The binder covers one flank of phosphocarrier protein HPr from a Bacillota bacterium, where a strand near the start of the chain runs beside a helix. It is a nanobody, and it reaches this surface mainly through its CDR3 loop. All structures and binding effects here come from computation rather than measurement.

The target sequence is: MRMKEFTMRITNETGLHARPAARVVILATKFKSQIYALKDGEKADLKSLLALLSLGICQNDQITIRAEGKDENRAVKLITMLLNELNQQ

The starting nanobody is: EVQLVESGGGLVQPGGSLRLSCTTSTSLSRFISTGWYRQAPGKQRELVASISRGGSTKYADSMKGRFTISRDNARNTVFLEMNNLTTEDTAVYYCNAIERITPILTYRYWGQGTQVTVSS

Co-folded model of the target and the binder:
Amino acid sequence: MRMKEFTMRITNETGLHARPAARVVILATKFKSQIYALKDGEKADLKSLLALLSLGICQNDQITIRAEGKDENRAVKLITMLLNELNQQ
Amino acid sequence: EVQLVESGGGLVQPGGSLRLSCTTSTSLSRFISTGWYRQAPGKQRELVASISRGGSTKYADSMKGRFTISRDNARNTVFLEMNNLTTEDTAVYYCNAIERITPILTYRYWGQGTQVTVSS
Repeated sequence: MRMKEFTMRITNETGLHARPAARVVILATKFKSQIYALKDGEKADLKSLLALLSLGICQNDQITIRAEGKDENRAVKLITMLLNELNQQ
Repeated sequence: EVQLVESGGGLVQPGGSLRLSCTTSTSLSRFISTGWYRQAPGKQRELVASISRGGSTKYADSMKGRFTISRDNARNTVFLEMNNLTTEDTAVYYCNAIERITPILTYRYWGQGTQVTVSS
């Protein structure tokens, strides 16, 4: 089974707190792929706000986004763009 | 779109050898690292061997001396020579490539995997 991943450092001062996390979750739910966020060996369903917030993603944390499914390429592309936007705020 | 295609897997007796190949759809120079991971049933995917853009190699301790990673840049192909195989080496072997897009963003690309089965 194919999958696609990217790893990005979160650079904004507040990390991936509730408001930006919600934007990521809303975007992730638009894809059919299974999508996970991974940090320090912990895995969270990117389609669950509570799971994502439980990772406690802070400034300078590295996270990996993994997508598995027919639309995995589009999912990775668009989620990368959103996280880049959030890093610029 | 980057694609990785593995070949060379199969059934082999203990003590045997296999050579895996991974052909990429683009130049290997695009990646900071290429290599091989494996995943046995019920286990996490683990590094087997990798080779950097500059030619430096890395091996998991359990493969040391039995496996050799190499590449042919002209053919966009990375190889894994596996010798003296045991039943513990049975797994799906995945080609992997790492591309650095910016200082804070890397992509990992994975192939579909090739099954290696070591059995009497």

Residues are numbered sequentially along each chain, without an antibody numbering scheme. Binder residues I104, T106 and R108 form backbone hydrogen bonds with target R9, T7 and E5, like paired strands. Between them, binder L105 and Y107 face target F6 and the helix residue T80. Each round edits the reference, meaning the best design so far.

Is it true that R108->S would favor binding to the target? True, the prediction improves. The binder's serine keeps the backbone bond and the contact that arginine has with target E5, and adds a hydrogen bond to it. A short polar group seems better placed here than a long charged one. S108 enters the reference.

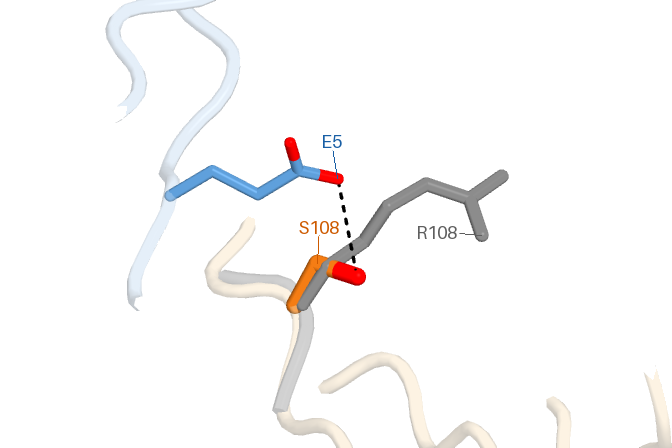
R108->S is shown near target E5, with the old side chain gray, the new one orange and target residues blue. These views use one predicted model apiece and draw its polar contacts as dashes; the text goes by what most predictions agree on, which may be fewer bonds.

Is T106->W/S108->H likely to gain or lose affinity? It is predicted to gain. Tryptophan spreads over target T7 and Q62, while histidine trades serine's extra bond to E5 for one to T7 and touches F6. Elsewhere, binder E1 gains a salt bridge with target K4, and binder Y107 loses its hydrogen bond to T80. This round cannot divide the credit, and both edits are carried forward.

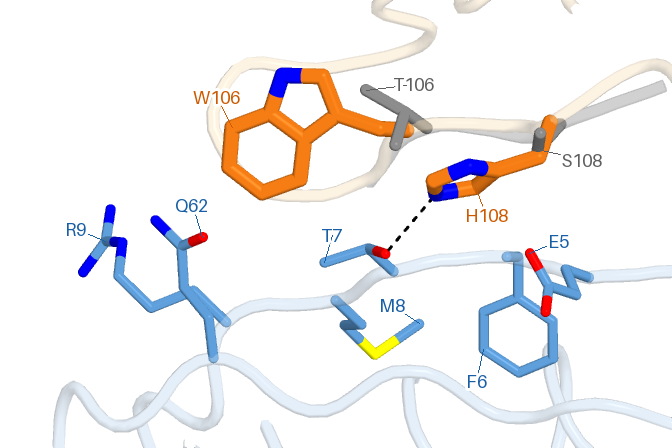
T106->W/S108->H is shown with target E5, F6, T7 and Q62.

What's the binding verdict on L105->V/W106->S? Very unfavorable, with much weaker predicted binding. The binder's leucine touches target F6, M8 and T80, whereas valine reaches only M8. Serine keeps the backbone bond to T7 but gives up the ring's coverage of T7 and Q62. Shrinking both side chains probably leaves too little surface buried.

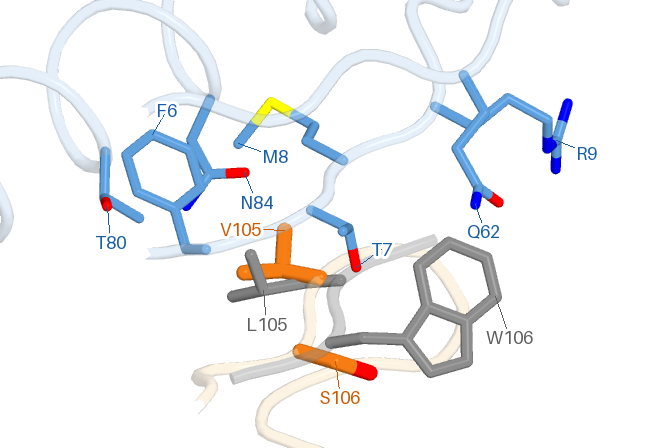
L105->V/W106->S is shown with target F6, T7, M8, Q62 and T80.

How would I104->N change the binder's engagement with the target? It strengthens the modelled engagement. Isoleucine rests against target R9 and T11. Asparagine lets go of T11 but adds a hydrogen bond to R9 beyond the backbone one. A small amide plausibly suits this polar spot better than a hydrocarbon does, and N104 joins the reference.

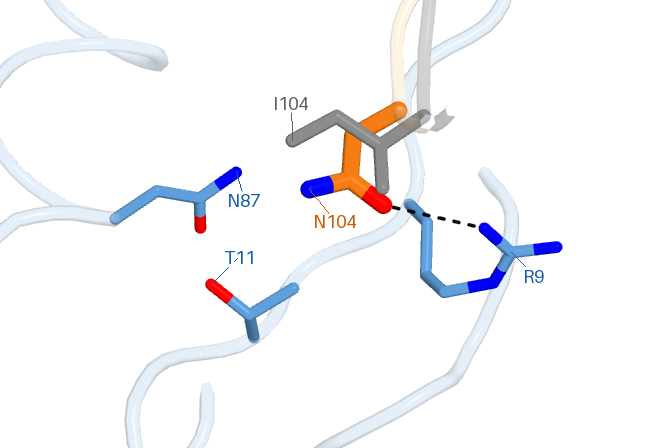
I104->N is shown with target R9 and T11.

Should we expect N104->R to boost binding? No, expect a steep decline. Arginine restores contact with target T11 but loses the extra hydrogen bond to R9. It also brings a positive charge next to that positively charged target residue, which may add to the cost.

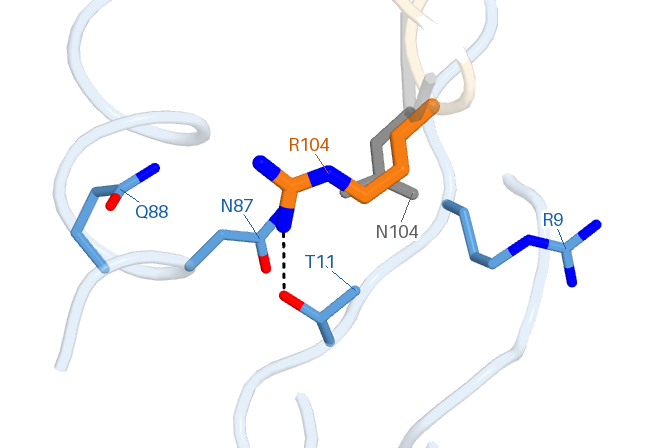
N104->R is shown with target R9 and T11.

Before L105->W goes on an order sheet, does it hurt binding? Yes, predicted binding suffers. Tryptophan meets the same target residues as leucine, F6, M8 and T80, so the contacts alone do not explain the drop. Its double ring may fit less comfortably between strand and helix.

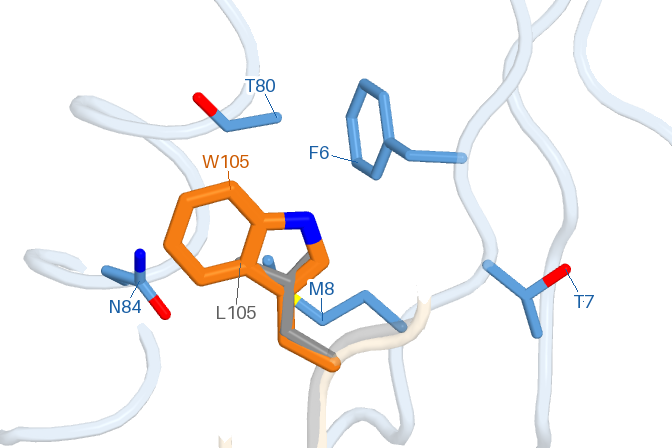
L105->W is shown with target F6, M8 and T80.

Would it be true to say that Y107->I favors binding? No, computed binding is about the same. Tyrosine leans on target F6, while isoleucine only grazes E5 and F6, and binder W106 loses a contact that it makes with M8 in the current reference. Tyrosine apparently contributes little, and the reference stays as it is.

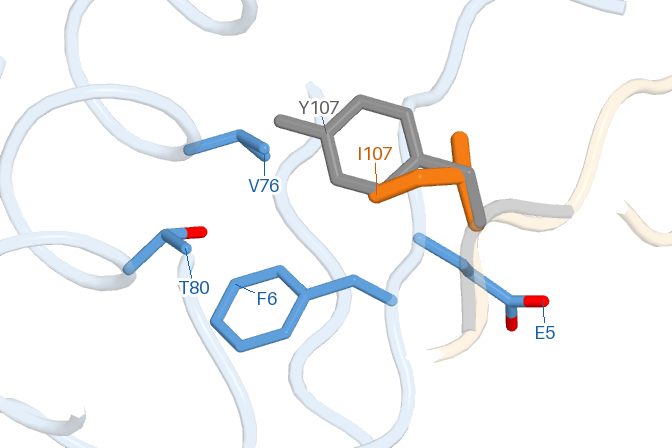
Y107->I is shown with target E5 and F6.

Does H108->L stand to gain or lose affinity? It is predicted to lose a great deal. Leucine preserves the backbone bond to target E5 and the contacts with E5 and F6, but it cannot make histidine's hydrogen bond to T7. Filling the space is apparently not enough between these polar target side chains.

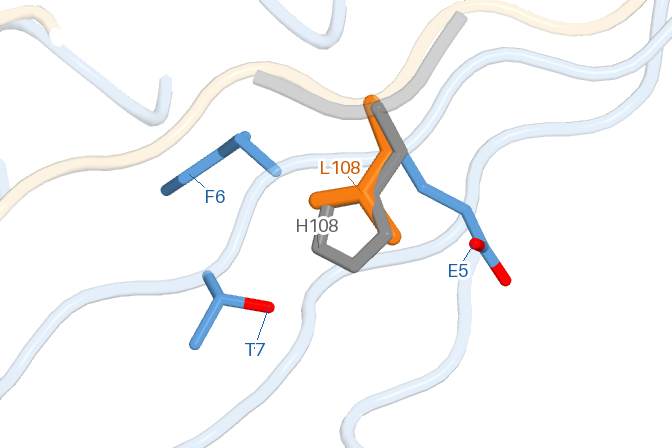
H108->L is shown with target E5, F6 and T7.

What is the verdict on L105->F/H108->Y? Strongly unfavorable in the prediction. The variant cannot be placed reliably on the target, so there are no new contacts to compare with those of leucine and histidine. Both edits add bulk, but this round cannot tell which is responsible.

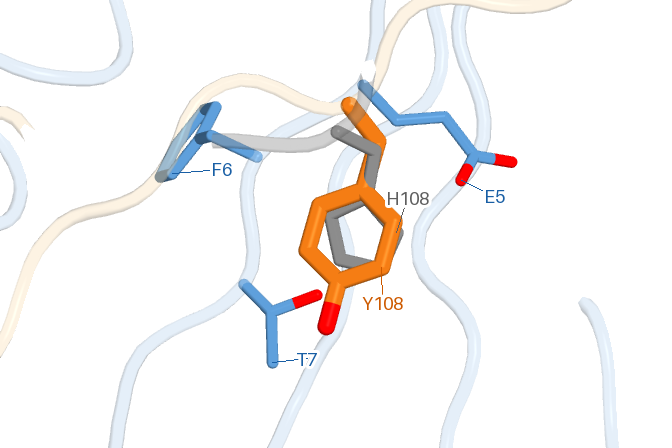
The H108->Y edit is shown with target E5, F6 and T7.

How would L105->I/W106->M alter engagement? It sharply weakens the modelled engagement. Isoleucine loses target F6 and picks up N84. The reference's tryptophan now spans target T7, M8, R9 and Q62, of which methionine keeps only T7. Binder N104 also loses its extra bond to R9, so the cost may be spread along the loop.

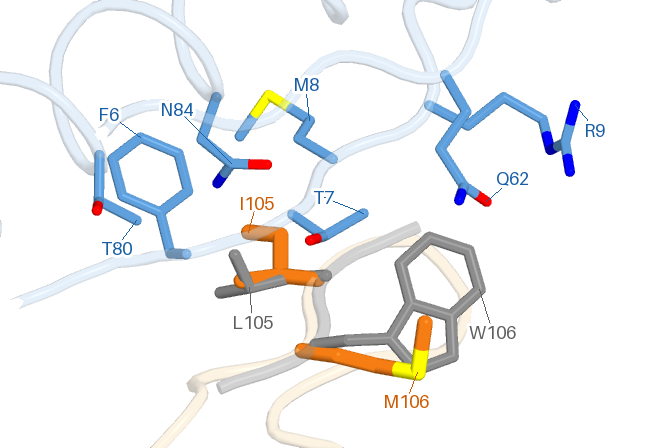
L105->I/W106->M is shown with target F6, T7, M8, R9, Q62 and N84.

Is a boost to be expected from W106->T? No, a large decline is predicted. Returning to the starting threonine preserves the backbone bond to target T7 but removes the side chain's contacts with T7, M8, R9 and Q62. This single edit isolates the value of the binder's tryptophan, whose broad ring probably serves as a lid over the strand.

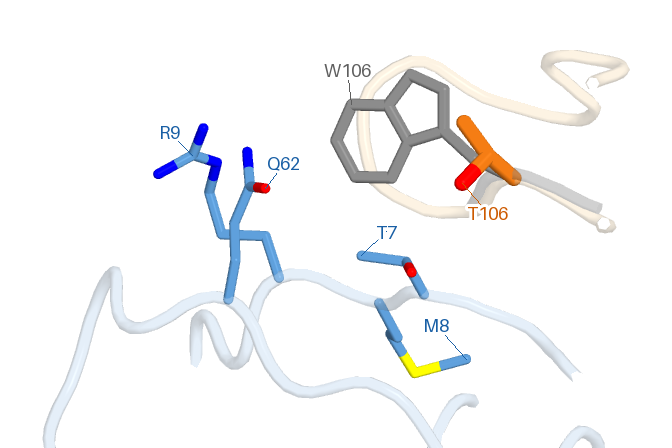
W106->T is shown with target T7, M8, R9 and Q62.

If we order L105->I alone, does binding suffer? Yes, the prediction worsens, though less than when W106->M comes with it. Isoleucine holds target M8 and T80 and adds N84, but again misses F6. It has the same atoms as leucine and branches closer to the backbone, so shape seems to matter as well as hydrophobicity.

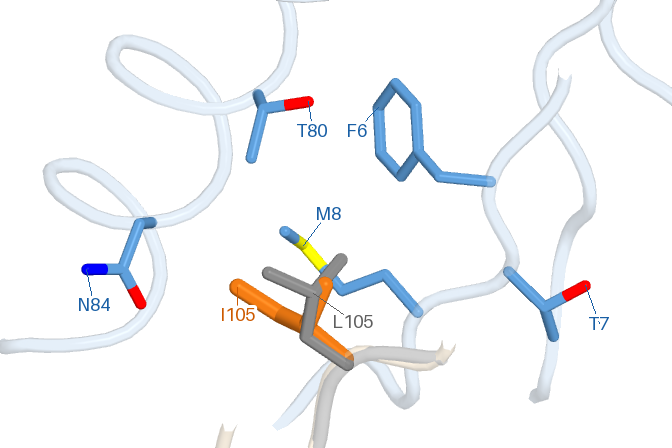
L105->I is shown with target F6, M8, T80 and N84.

True or false: would H108->R favor binding? False, it is predicted to disfavor binding heavily. Histidine engages target E5, F6 and T7, while the arginine variant finds no dependable arrangement on the target, leaving no contacts to explain the loss. As in the first round, a nearby glutamate does not make arginine a good choice.

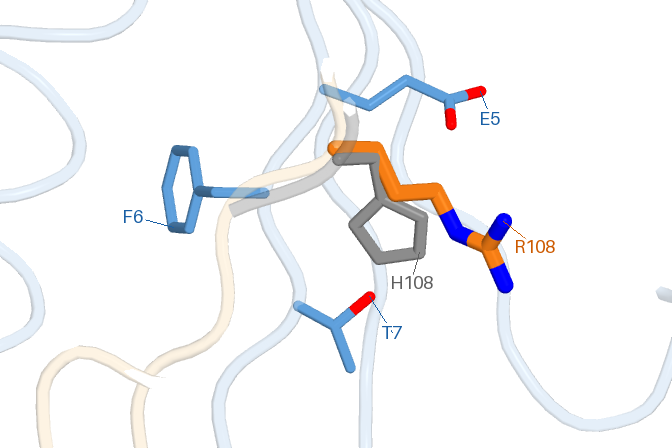
H108->R is shown with target E5, F6 and T7.

Is Y107->N more likely to gain affinity or to lose it? Likely neither, as predicted affinity holds. Asparagine gives up tyrosine's contact with target F6 and merely brushes E5 and F6. With a polar and a nonpolar replacement faring alike, the binder seems to depend little on this tyrosine. The reference is unchanged.

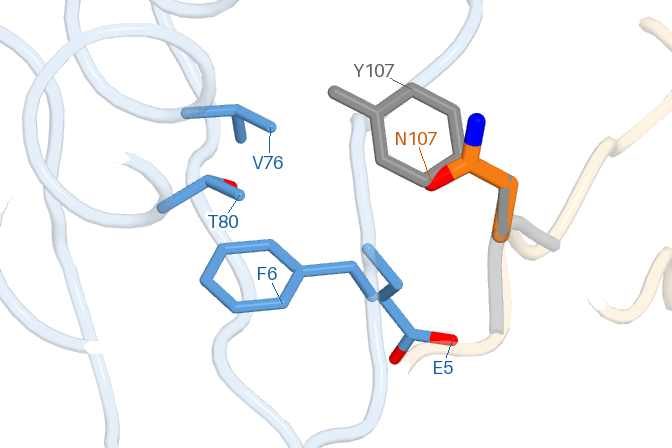
Y107->N is shown with target E5 and F6.

What verdict does Y107->P receive? A very unfavorable one, with far weaker computed binding. Proline also just skims target E5 and F6. Binder H108 gains a hydrogen bond to E5, but L105 loses contact with M8. Since other light contacts here are tolerated, the likely cause is proline's rigid backbone disturbing the paired strand.

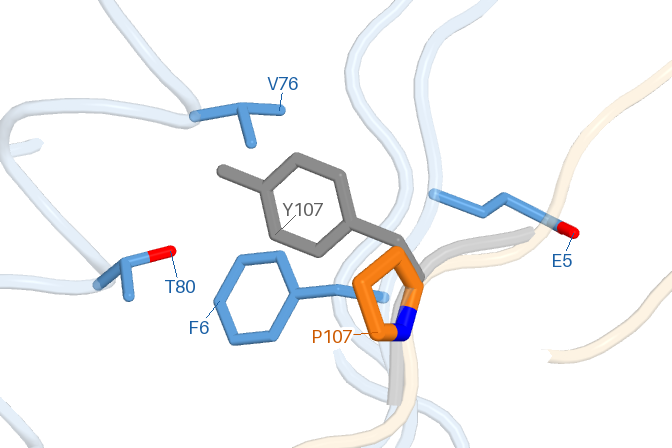
Y107->P is shown with target E5 and F6.

What would Y107->W do to engagement? It strengthens the predicted engagement. Tryptophan keeps the contact with target F6 and extends to V76 on the helix. Binder H108 gains a hydrogen bond to E5, while W106 loses M8. The larger ring plausibly covers hydrophobic surface that tyrosine leaves open, and W107 becomes part of the reference.

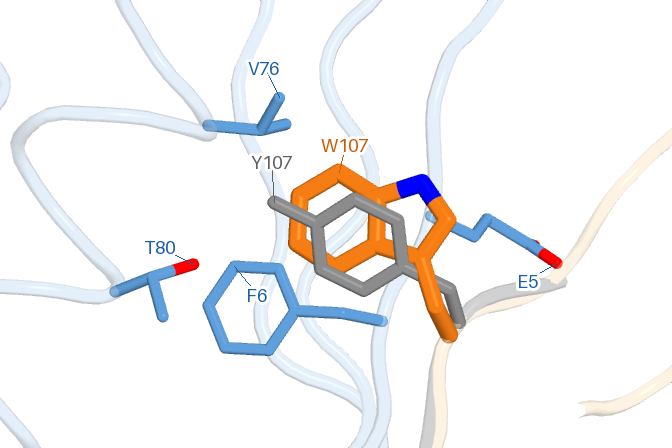
Y107->W is shown with target F6 and V76.

Should we expect L105->V on its own to boost binding? No, expect a decline. Valine retains target M8 but falls short of F6 and T80. Binder W106 regains M8, and H108 loses its extra bond to E5. Like isoleucine, valine branches early and misses F6, which suggests that reaching this target ring matters.

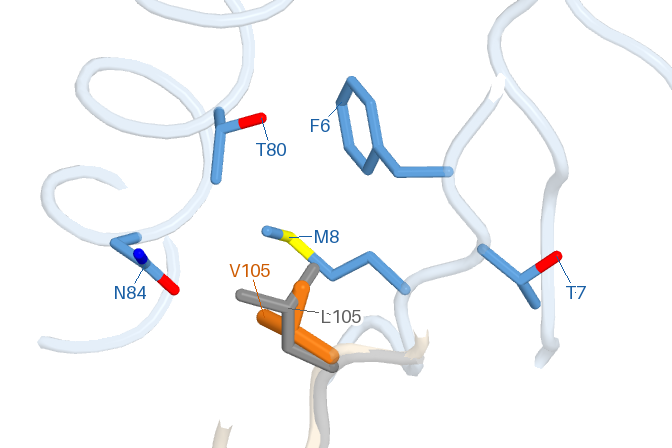
L105->V is shown with target F6, M8 and T80.

Would ordering W107->S mean hurting binding? Yes, modelled binding suffers badly. Serine abandons target F6 and V76 and hardly reaches E5, and binder H108 loses its extra bond to E5. Smaller residues roughly match tyrosine in earlier rounds, but the comparison is now with tryptophan, whose reach toward the helix probably leaves more to lose.

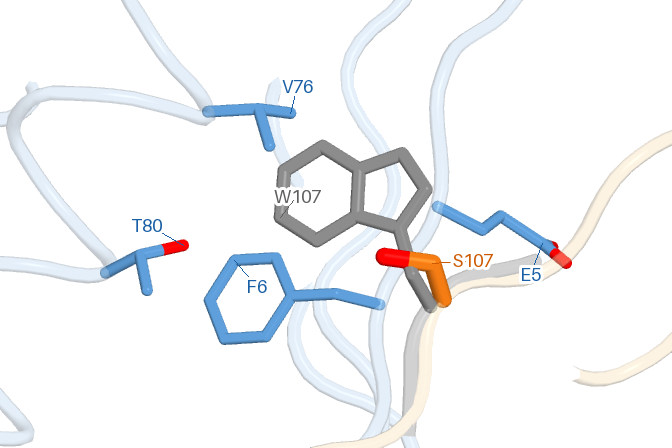
W107->S is shown with target E5, F6 and V76.

Is it true that L105->F would favor binding? No, predicted binding is essentially unaffected. Phenylalanine touches target F6, M8 and T80 just as leucine does, and binder W107 gains a contact with K4. This tolerance points to H108->Y as the likelier problem in the earlier pair, although the reference has changed since then. Leucine stays.

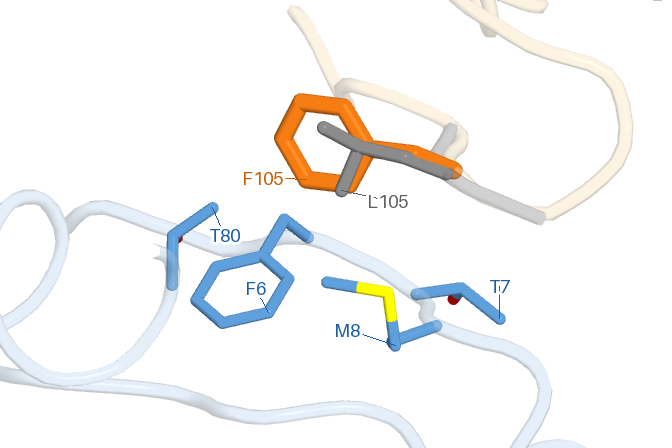
L105->F is shown with target F6, M8 and T80.

The best design overall carries I104->N/T106->W/Y107->W/R108->H. It is predicted to bind far better than the starting nanobody, and its interface is modelled with confidence.

Its sequence is: EVQLVESGGGLVQPGGSLRLSCTTSTSLSRFISTGWYRQAPGKQRELVASISRGGSTKYADSMKGRFTISRDNARNTVFLEMNNLTTEDTAVYYCNAIERITPNLWWHYWGQGTQVTVSS

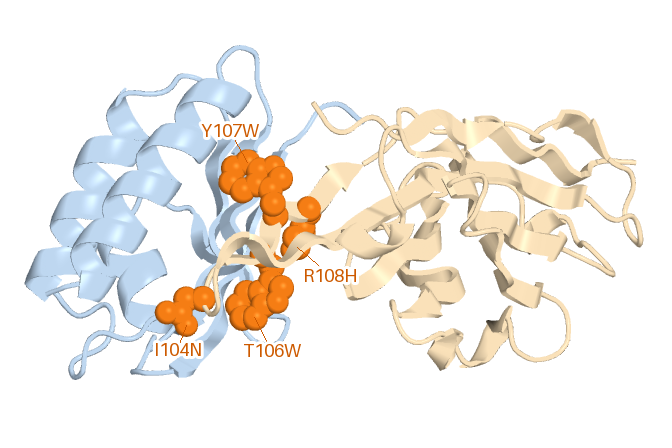
The whole final complex is shown with the target pale blue, the binder pale orange and the side chains that differ from the start as orange spheres.

The predictions favor a binder that pairs its CDR3 backbone with target E5, T7 and R9 and suits each side chain to the surface it faces. At binder position 104, they favor a small amide that hydrogen bonds to R9. Position 105 calls for leucine or phenylalanine, touching target F6, M8 and T80 together. Tryptophan is preferred at 106, covering T7, R9 and Q62, and again at 107, bridging F6 and V76. At 108, histidine offers a compact polar ring that hydrogen bonds to E5 and T7. The binder's unedited framework completes the interface, with R45, Y94 and W110 against target M1, and W110 also meeting M3 and E5.

The predictions argue against arginine at 104 or 108, leucine at 108, and valine, isoleucine or tryptophan at 105. They also discourage proline at 107 and trading either of the tryptophans at 106 and 107 for a small side chain.